# Reading a minibinder's interface with a DUF5615 protein

The target is a bacterial DUF5615 domain-containing protein, shown here as what may be a single domain of it.

Target sequence: MKFVIDMNLPASWIQTLKAAGFEAIHWSHVGPGNAKDVEIIAWAGEHGYIILTHDLDFSRIMALTTDNGPSVVQIRTPKVLPEFIGDAVVSVLERYRMQLEAGAIMAIDLRGARIRLLPIKKQ

The site combines a helix bearing Arg95, Tyr96, Met98 and Gln99 with a strand running from Ala113 to Leu117 and its flanking loops. It offers backbone hydrogen bonds, hydrophobic patches and several positive charges.

Starting minibinder: QKKERAEFYVKDKDGNTIEIVIDFVDGKVDVDVKGSDGLKKKARKIKKKIKSLLKRKGLKFSEIVNIATPVIMYEMAGEEYSVEIIIKFN

Here is the predicted structure of the unmutated complex.
Amino acid sequence: MKFVIDMNLPASWIQTLKAAGFEAIHWSHVGPGNAKDVEIIAWAGEHGYIILTHDLDFSRIMALTTDNGPSVVQIRTPKVLPEFIGDAVVSVLERYRMQLEAGAIMAIDLRGARIRLLPIKKQ
Amino acid sequence: QKKERAEFYVKDKDGNTIEIVIDFVDGKVDVDVKGSDGLKKKARKIKKKIKSLLKRKGLKFSEIVNIATPVIMYEMAGEEYSVEIIIKFN
């Protein structure tokens, strides 16, 4: 899985995700630091990236997401540094790879996770 | 002691629903499935298959969502639908 890390998460997440066997890039290496959520979402969907973020809410993410992705993982914990939650987040990403690869919006907190699979449509 | 739960909320384009609740307490699994009228037959098939697949010695809670998700997707094949999964760690 390939992750693009939002501007509101520290770049130290790159090494945490890479150490777990994922591909990872921070948005600061992709585009302007003041990019709007719609721009990051469009880029991630176009390039096959899963977004790792802290500050998006589910209703905004759902309004901006199309049937074809991208998957989004929202960290909803008080502390977002990898030294506090990195192992927990990585564990959830590994466990629910199938859902994230199929297309999903995921929220992770201290007590659990919420996963909404993107609708499957066939014409 | 250790109480973990996975909930699945399936909705088709007509507003029919399937609700699946899987409780995992000290290695013991309890599966409850309820379907609205338009999905009752699929709900029964999903319940039967999930219960059968979760009858495993050494089953871990981390495996439940990955066992149940393909069953739901298989039975809902050909439909337009959404799935919401709520996972509660303890």
């Amino acid at each position: 899985m390939k992750f693009v890390i939002d501007m509101n998460l520290p770049a130290s997440w790159i090494q945490t995700l890479k150490a777990a066997g994922f591909e990872a890039i921070h948005w600061s290496h992709v585009g302007p630091g003041n990019a709007k959520d719609v721009e990051i979402i469009a880029w991630a969907g176009e390039h096959g990236y899963i977004i790792l973020t802290h500050d998006l809410d589910f209703s905004r993410i759902m309004a901006l997401t199309t049937d074809n992705g991208p998957s989004v993982v929202q960290i909803r914990t008080p502390k977002v540094l990898p030294e506090f939650i990195g192992d927990a987040v990585v564990s959830v990403l590994e466990r629910y790879r199938m859902q994230l690869e199929a297309g999903a919006i995921m929220a992770i907190d201290l007590r659990g996770a919420r996963i909404r699979l993107l609708p499957i449509k066939k014409q | 002691q250790k109480k973990e739960r996975a909930e699945f909320y399936v909705k088709d384009k007509d507003g029919n629903t399937i609700e699946i609740v899987i409780d995992f307490v000290d290695g013991k699994v309890d599966v409850d499935v309820k379907g609205s009228d338009g999905l009752k037959k699929k709900a029964r098939k999903i319940k039967k298959k999930i219960k059968s697949l979760l009858k495993r010695k050494g089953l871990k809670f981390s495996e439940i969502v990955n066992i149940a998700t393909p069953v739901i997707m298989y039975e809902m094949a050909g439909e337009e639908y959404s799935v919401e999964i709520i996972i509660k760690f303890n």

The binder lays helix 2 against the target helix and pairs strand 4 with the target strand. Substitutions always refer to the binder, and residues numbered above 90 always belong to the target. Each mutant is compared with the parent, the best design so far. All structures and binding effects here are model predictions, not experimental findings.

## 1. I85V/K88E/F89L

Problem: What does I85V/K88E/F89L do to strand 4?

Solution: It brings a large predicted loss, and the mutant cannot be placed reliably. In the parent, Ile85 rests on target Ile115, and Phe89 on Val92, Arg111 and Gly112. Shrinking both may weaken that packing, though the charge reversal at 88 could also contribute.

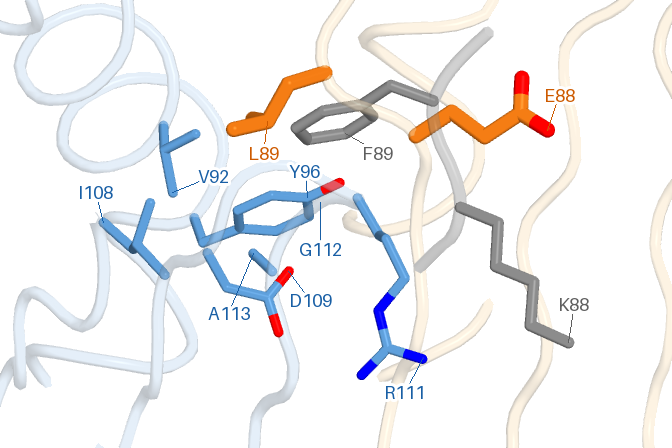
F89L and K88E near target Val92, Arg111 and Gly112, with old side chains gray, new ones orange and target residues blue. Dashes in these pictures mark polar contacts in a single prediction; the text goes by what most predictions agree on, which may be fewer bonds.

## 2. E79K/E80K/E84M/I86V

Problem: How does E79K/E80K/E84M/I86V, which replaces three glutamates, fare?

Solution: The predicted loss is large. Met84 lies against target Phe58, Arg114 and Arg116 but cannot make Glu84's salt bridge to Arg114. Neither new lysine holds a contact, and Ile87 leaves target Ile115. Making the binder more positive plausibly suits this basic surface poorly.

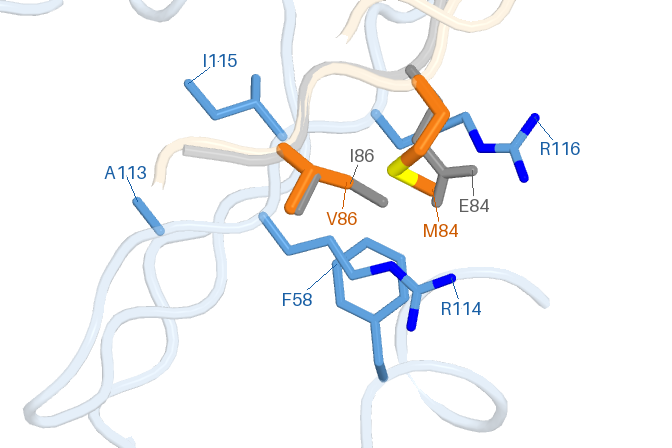
E84M and I86V beside target Phe58, Arg114 and Arg116.

## 3. S62P/E80L/I87L/K88M

Problem: What follows from S62P/E80L/I87L/K88M?

Solution: A predicted loss follows. Leu87 keeps the contacts with target Tyr96 and Ala113 but misses Ile115, and Tyr81 loses target Ile120. Pro62 still meets Arg95, although proline can strain a helix. No single cause stands out.

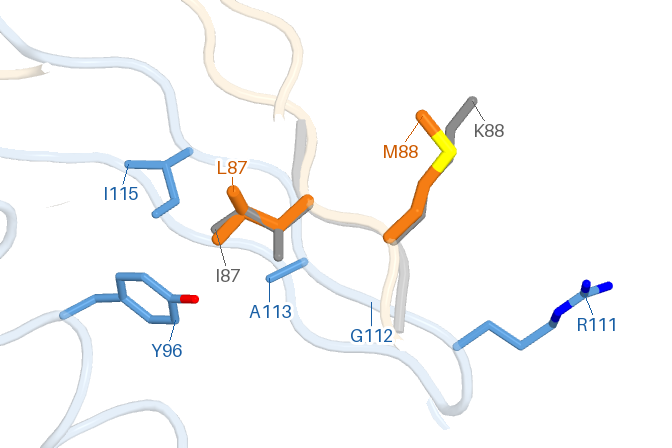
I87L and K88M near target Tyr96, Arg111 and Ile115.

## 4. T69Y/E84L/I85F

Problem: Does T69Y/E84L/I85F, which adds two aromatic rings, help?

Solution: The result is a large predicted loss, with no dependable binding mode. The parent's Thr69 hydrogen-bonds to target Gln99, and Ile85 sits on Ile115. Rings may crowd both places, while Leu84 lacks the charge to pair with Arg114.

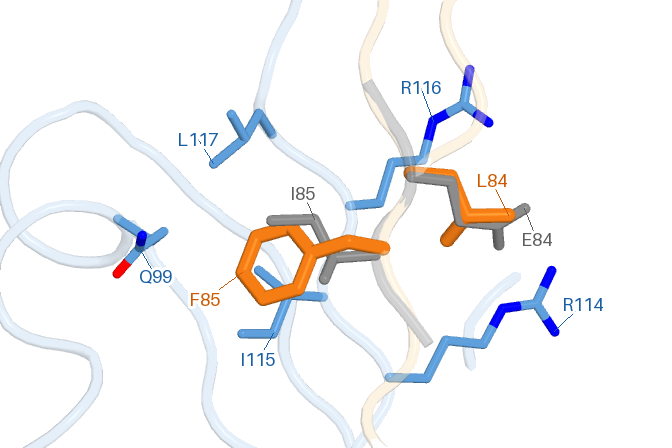
E84L and I85F near target Arg114 and Ile115, with the mutant laid onto the parent's pose.

## 5. S62D/V65W/F89Q

Problem: What happens with S62D/V65W/F89Q?

Solution: Predicted binding suffers a large loss, and the complex becomes uncertain. Tryptophan may be too big where Val65 meets target Tyr96. Gln89 also removes a ring that lay against Val92, and Asp62 changes the residue facing Arg95, so the blame cannot be assigned.

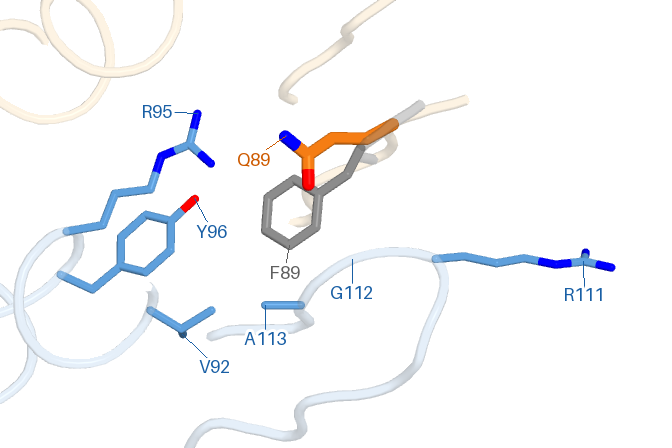
F89Q near target Val92, Arg95 and Arg111.

## 6. S82N/K88R/F89E

Problem: What does S82N/K88R/F89E do?

Solution: It gives a predicted gain and becomes the parent. Glu89 gives up the ring's packing but forms a salt bridge with target Arg95, keeping the backbone hydrogen bond to Arg111. Arg88 leans on Arg111 despite the like charges nearby, Asn82 only grazes the target, and Asn66 picks up Met98.

The salt bridge is an appealing explanation, since neither leucine nor glutamine could supply it, but no mutant isolates it.

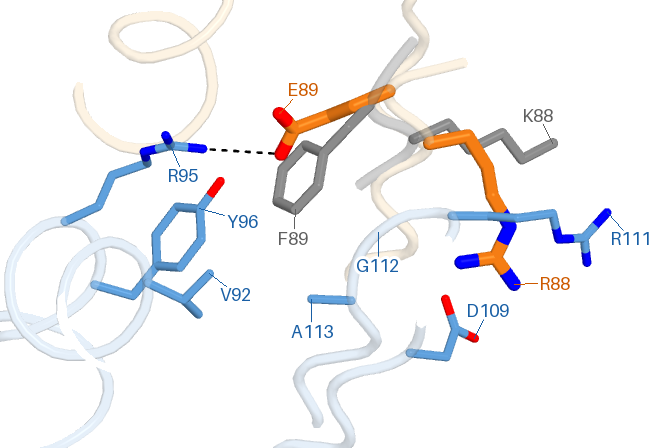
F89E and K88R near target Arg95 and Arg111.

## 7. F24V/S36T/E79L

Problem: Does F24V/S36T/E79L, entirely outside helix 2 and strand 4, matter?

Solution: It does, with a predicted loss. Positions 24 and 36 have no lasting target contact before or after, and Leu79 loses only Glu79's faint touch on the loop around target Lys121. The contacts explain little; shrinking Phe24 might disturb the binder's own fold.

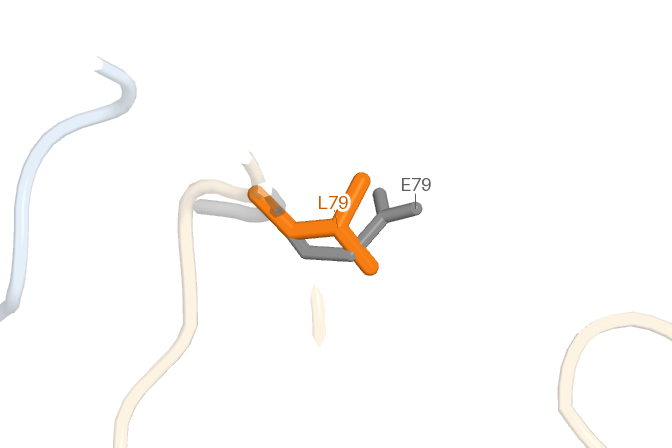
E79L, with no target residue close enough to be drawn.

## 8. A77L/E80F/V83A/R88K

Problem: Where does A77L/E80F/V83A/R88K leave the design?

Solution: It produces a large predicted loss. Phe80 trades the salt bridge that Glu80 makes with target Lys121 in this parent for packing on Pro119. Ala83 still pairs with Leu117 but offers it less hydrophobic surface, and Lys88 only brushes Arg111. Tyr81 and Ile87 also lose target contacts, and new ones elsewhere apparently do not compensate.

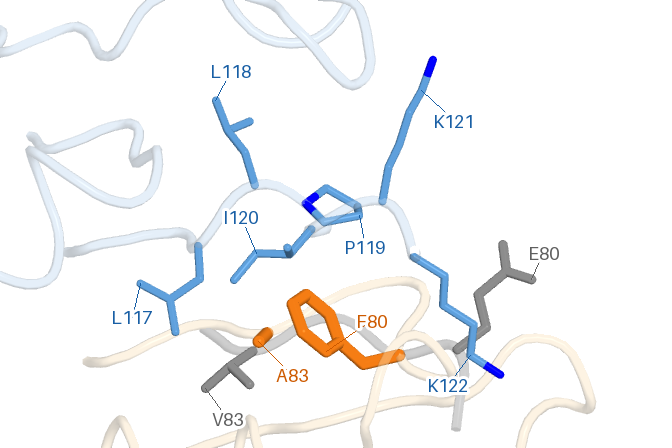
V83A and E80F near target Leu117, Pro119 and Lys121.

## 9. K11V/P70K/E80N/V83L

Problem: What is the effect of K11V/P70K/E80N/V83L?

Solution: A predicted gain makes this mutant the new parent. Leu83 keeps the backbone pairing with target Leu117 and may cover its side chain better than valine. Lys70 meets Met98 as proline did, but is more comfortable in a helix. Asn80 stays against Lys121 without a salt bridge, so that bridge appears dispensable. Val11 just reaches Gln123.

Elsewhere, Ser62 gains target Tyr96, Met73 gains Leu117, and Asn82 hydrogen-bonds to the Lys121 backbone. Tyr81 leaves Ile120, and Ile85 no longer packs against Ile115. The credit belongs to the set.

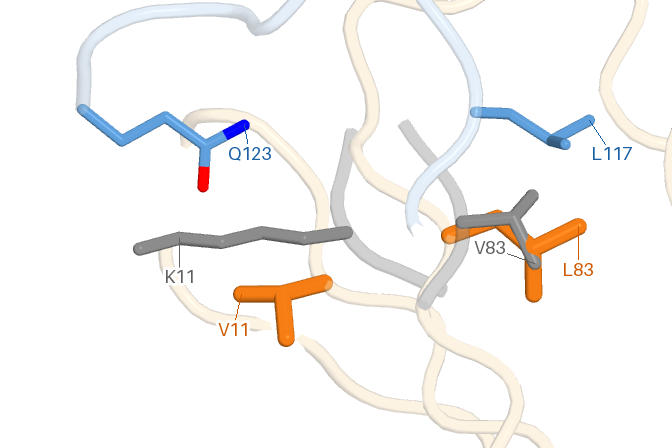
V83L and K11V near target Leu117 and Gln123.

## 10. K13R/I86F/I87W

Problem: How does the interface respond to K13R/I86F/I87W?

Solution: The predicted loss is large, and no trustworthy pose emerges. The parent's Ile87 touches target Tyr96 while its backbone pairs with Ala113, an arrangement tryptophan may disrupt. Lys13 and Ile86 make only marginal contact, but their replacements may matter too.

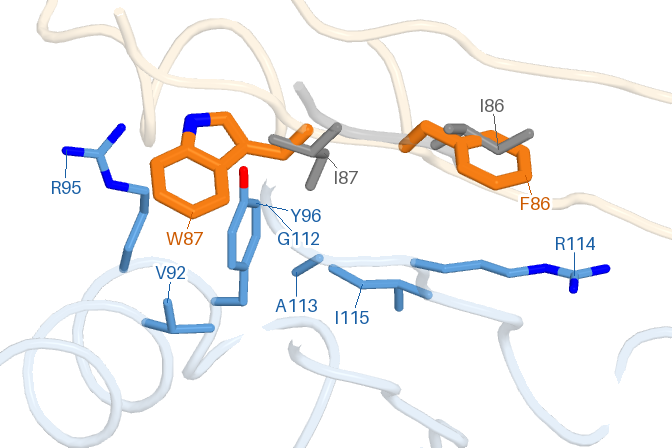
I87W and I86F near target Tyr96, Ala113 and Arg114.

## 11. R56K/F61L/E63D

Problem: What comes of the conservative set R56K/F61L/E63D?

Solution: Predicted binding is essentially unchanged, and the parent stays. Of the three original residues, only Phe61 even skims the target, at Tyr96. Strand 4 gains some packing while contacts with target Leu117 and Lys121 lapse, and these shifts may offset each other.

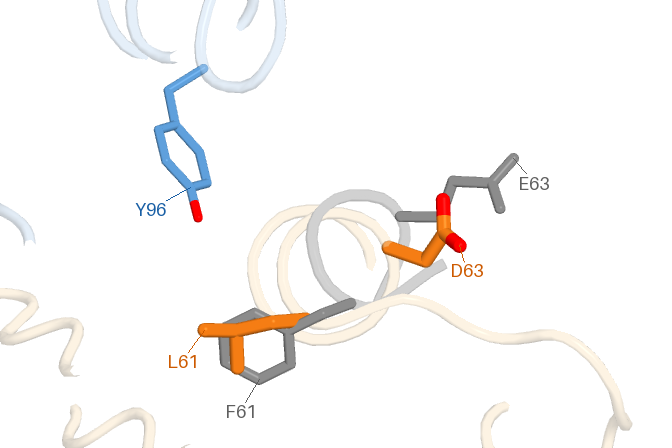
F61L and E63D near target Tyr96.

## 12. S62T/I87T/R88E/E89K

Problem: What does S62T/I87T/R88E/E89K, which swaps two neighboring charges, achieve?

Solution: It yields a large predicted loss. Lys89 keeps its backbone bond but cannot form the salt bridge to target Arg95, and Thr62 lacks serine's contact with Tyr96. The loss comes despite new salt bridges from Glu88 to Arg111 and Glu4 to Arg95, and new hydrogen bonds from Thr87. This suggests that added polar contacts do not replace a well-placed acid at 89 or a hydrophobic residue at 87.

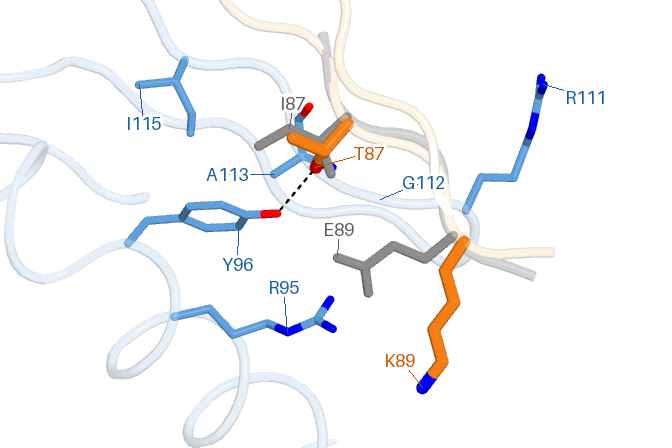
I87T and E89K near target Arg95, Tyr96 and Ala113.

## 13. T69V/N82E/L83E

Problem: Does T69V/N82E/L83E, with two more acids, suit this basic site?

Solution: A large predicted loss suggests not. Glu82 forms a salt bridge with target Arg116 but gives up Asn82's hold on Lys121. Glu83 puts a charge against hydrophobic Leu117, which Met73 no longer contacts. Val69 lacks the hydroxyl that bonded to Gln99. Acids seem useful only in particular places.

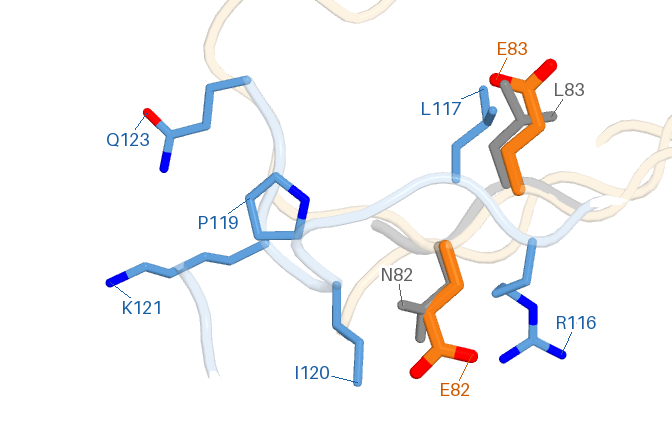
L83E and N82E near target Arg116, Leu117 and Lys121.

## 14. N82Q/L83T/I85W/I86W

Problem: What happens when strand 4 takes N82Q/L83T/I85W/I86W?

Solution: There is a large predicted loss, and the binder's position is unresolved. Trp85 may obstruct the backbone pairing with target Ile115, and Thr83 offers Leu117 a smaller, more polar partner. Since the mutant with valine at 85 also loses, that position may be sensitive to shape as well as bulk.

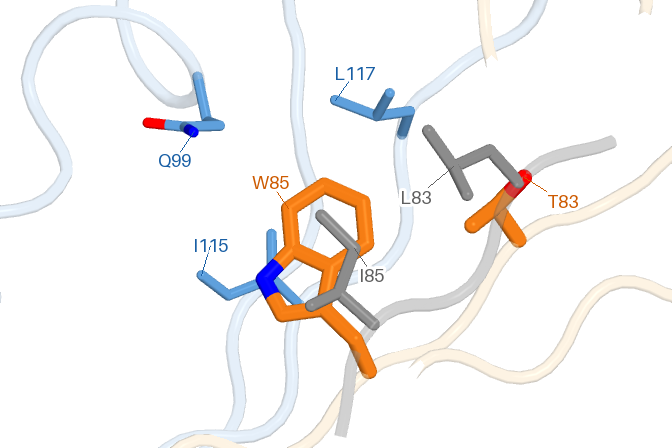
I85W and L83T near target Gln99, Ile115 and Leu117.

## 15. S36T/M73K/A77K

Problem: How does S36T/M73K/A77K compare with the parent?

Solution: It shows a predicted loss. Lys73 still reaches target Leu117, but brings a charge where methionine offered a neutral surface, which is probably a poorer match. Positions 36 and 77 remain without stable target contacts. Ser62 loses Tyr96, while Glu4 and Ile87 gain contacts.

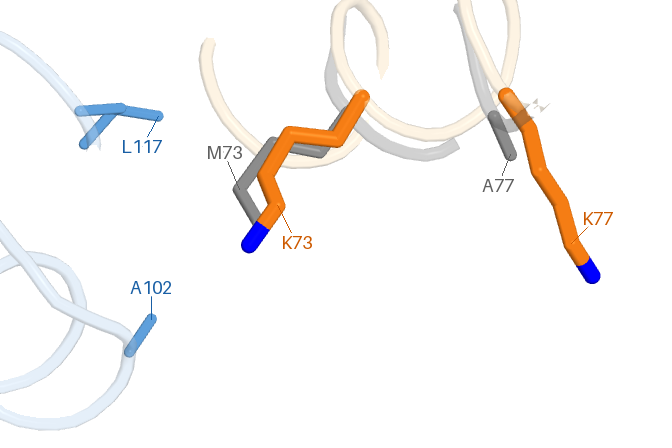
M73K and A77K near target Ala102 and Leu117.

## 16. N82W/L83R/I85Y

Problem: What does N82W/L83R/I85Y do to the strand pairing?

Solution: The outcome is a large predicted loss, with no reliable complex to inspect. In the parent, these positions hydrogen-bond to the backbones of target Lys121, Leu117 and Ile115. Two rings may crowd the pairing, and arginine is an unlikely partner for Leu117, especially with Arg116 nearby.

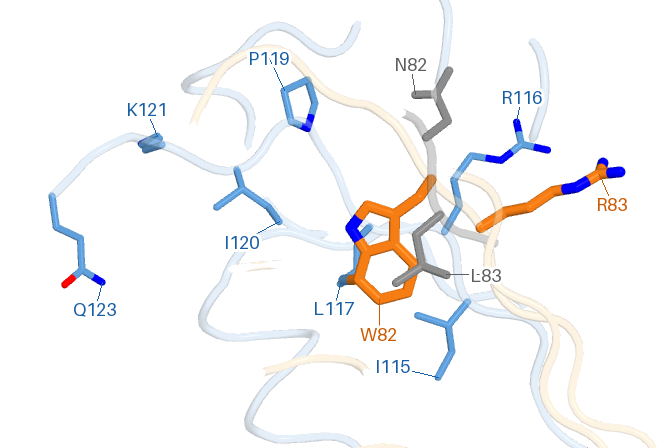
N82W and L83R near target Arg116, Leu117 and Lys121.

## What this target wants from a binder

The best design is mutant 9, which carries S82N/K88R/F89E and K11V/P70K/E80N/V83L. It shows a large predicted gain over the start, and its modelled interface is confident.

Final sequence: QKKERAEFYVVDKDGNTIEIVIDFVDGKVDVDVKGSDGLKKKARKIKKKIKSLLKRKGLKFSEIVNIATKVIMYEMAGENYNLEIIIREN

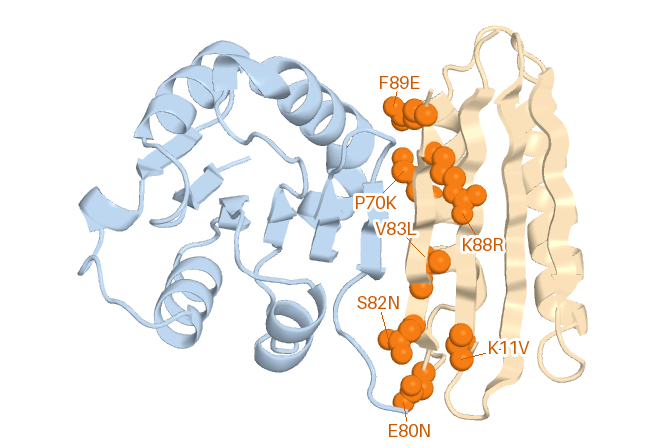
The final complex, with the target pale blue, the binder pale orange and side chains that differ from the start as orange spheres.

The predictions favor a strand whose positions 83, 85, 87 and 89 pair with the backbones of target Leu117, Ile115, Ala113 and Arg111. They favor medium-sized aliphatic side chains along it: leucine at 83 and isoleucine at 85 and 87. Acids are favored where they meet arginines, with Glu84 facing Arg114 and Arg116, and Glu89 facing Arg95. Asn80 and Asn82 settle against target Lys121.

On helix 2, the favored design keeps small Ser62 and Val65 against target Tyr96, polar Asn66 and Thr69 bonded to Gln99, Lys70 on Met98, and neutral Met73 on Leu117.

The predictions disfavor large rings at 65, 69, 85 and 87, charges at 73 and 83, and removal of the acids at 84 and 89. Because every mutant combines substitutions, each of these preferences remains an inference.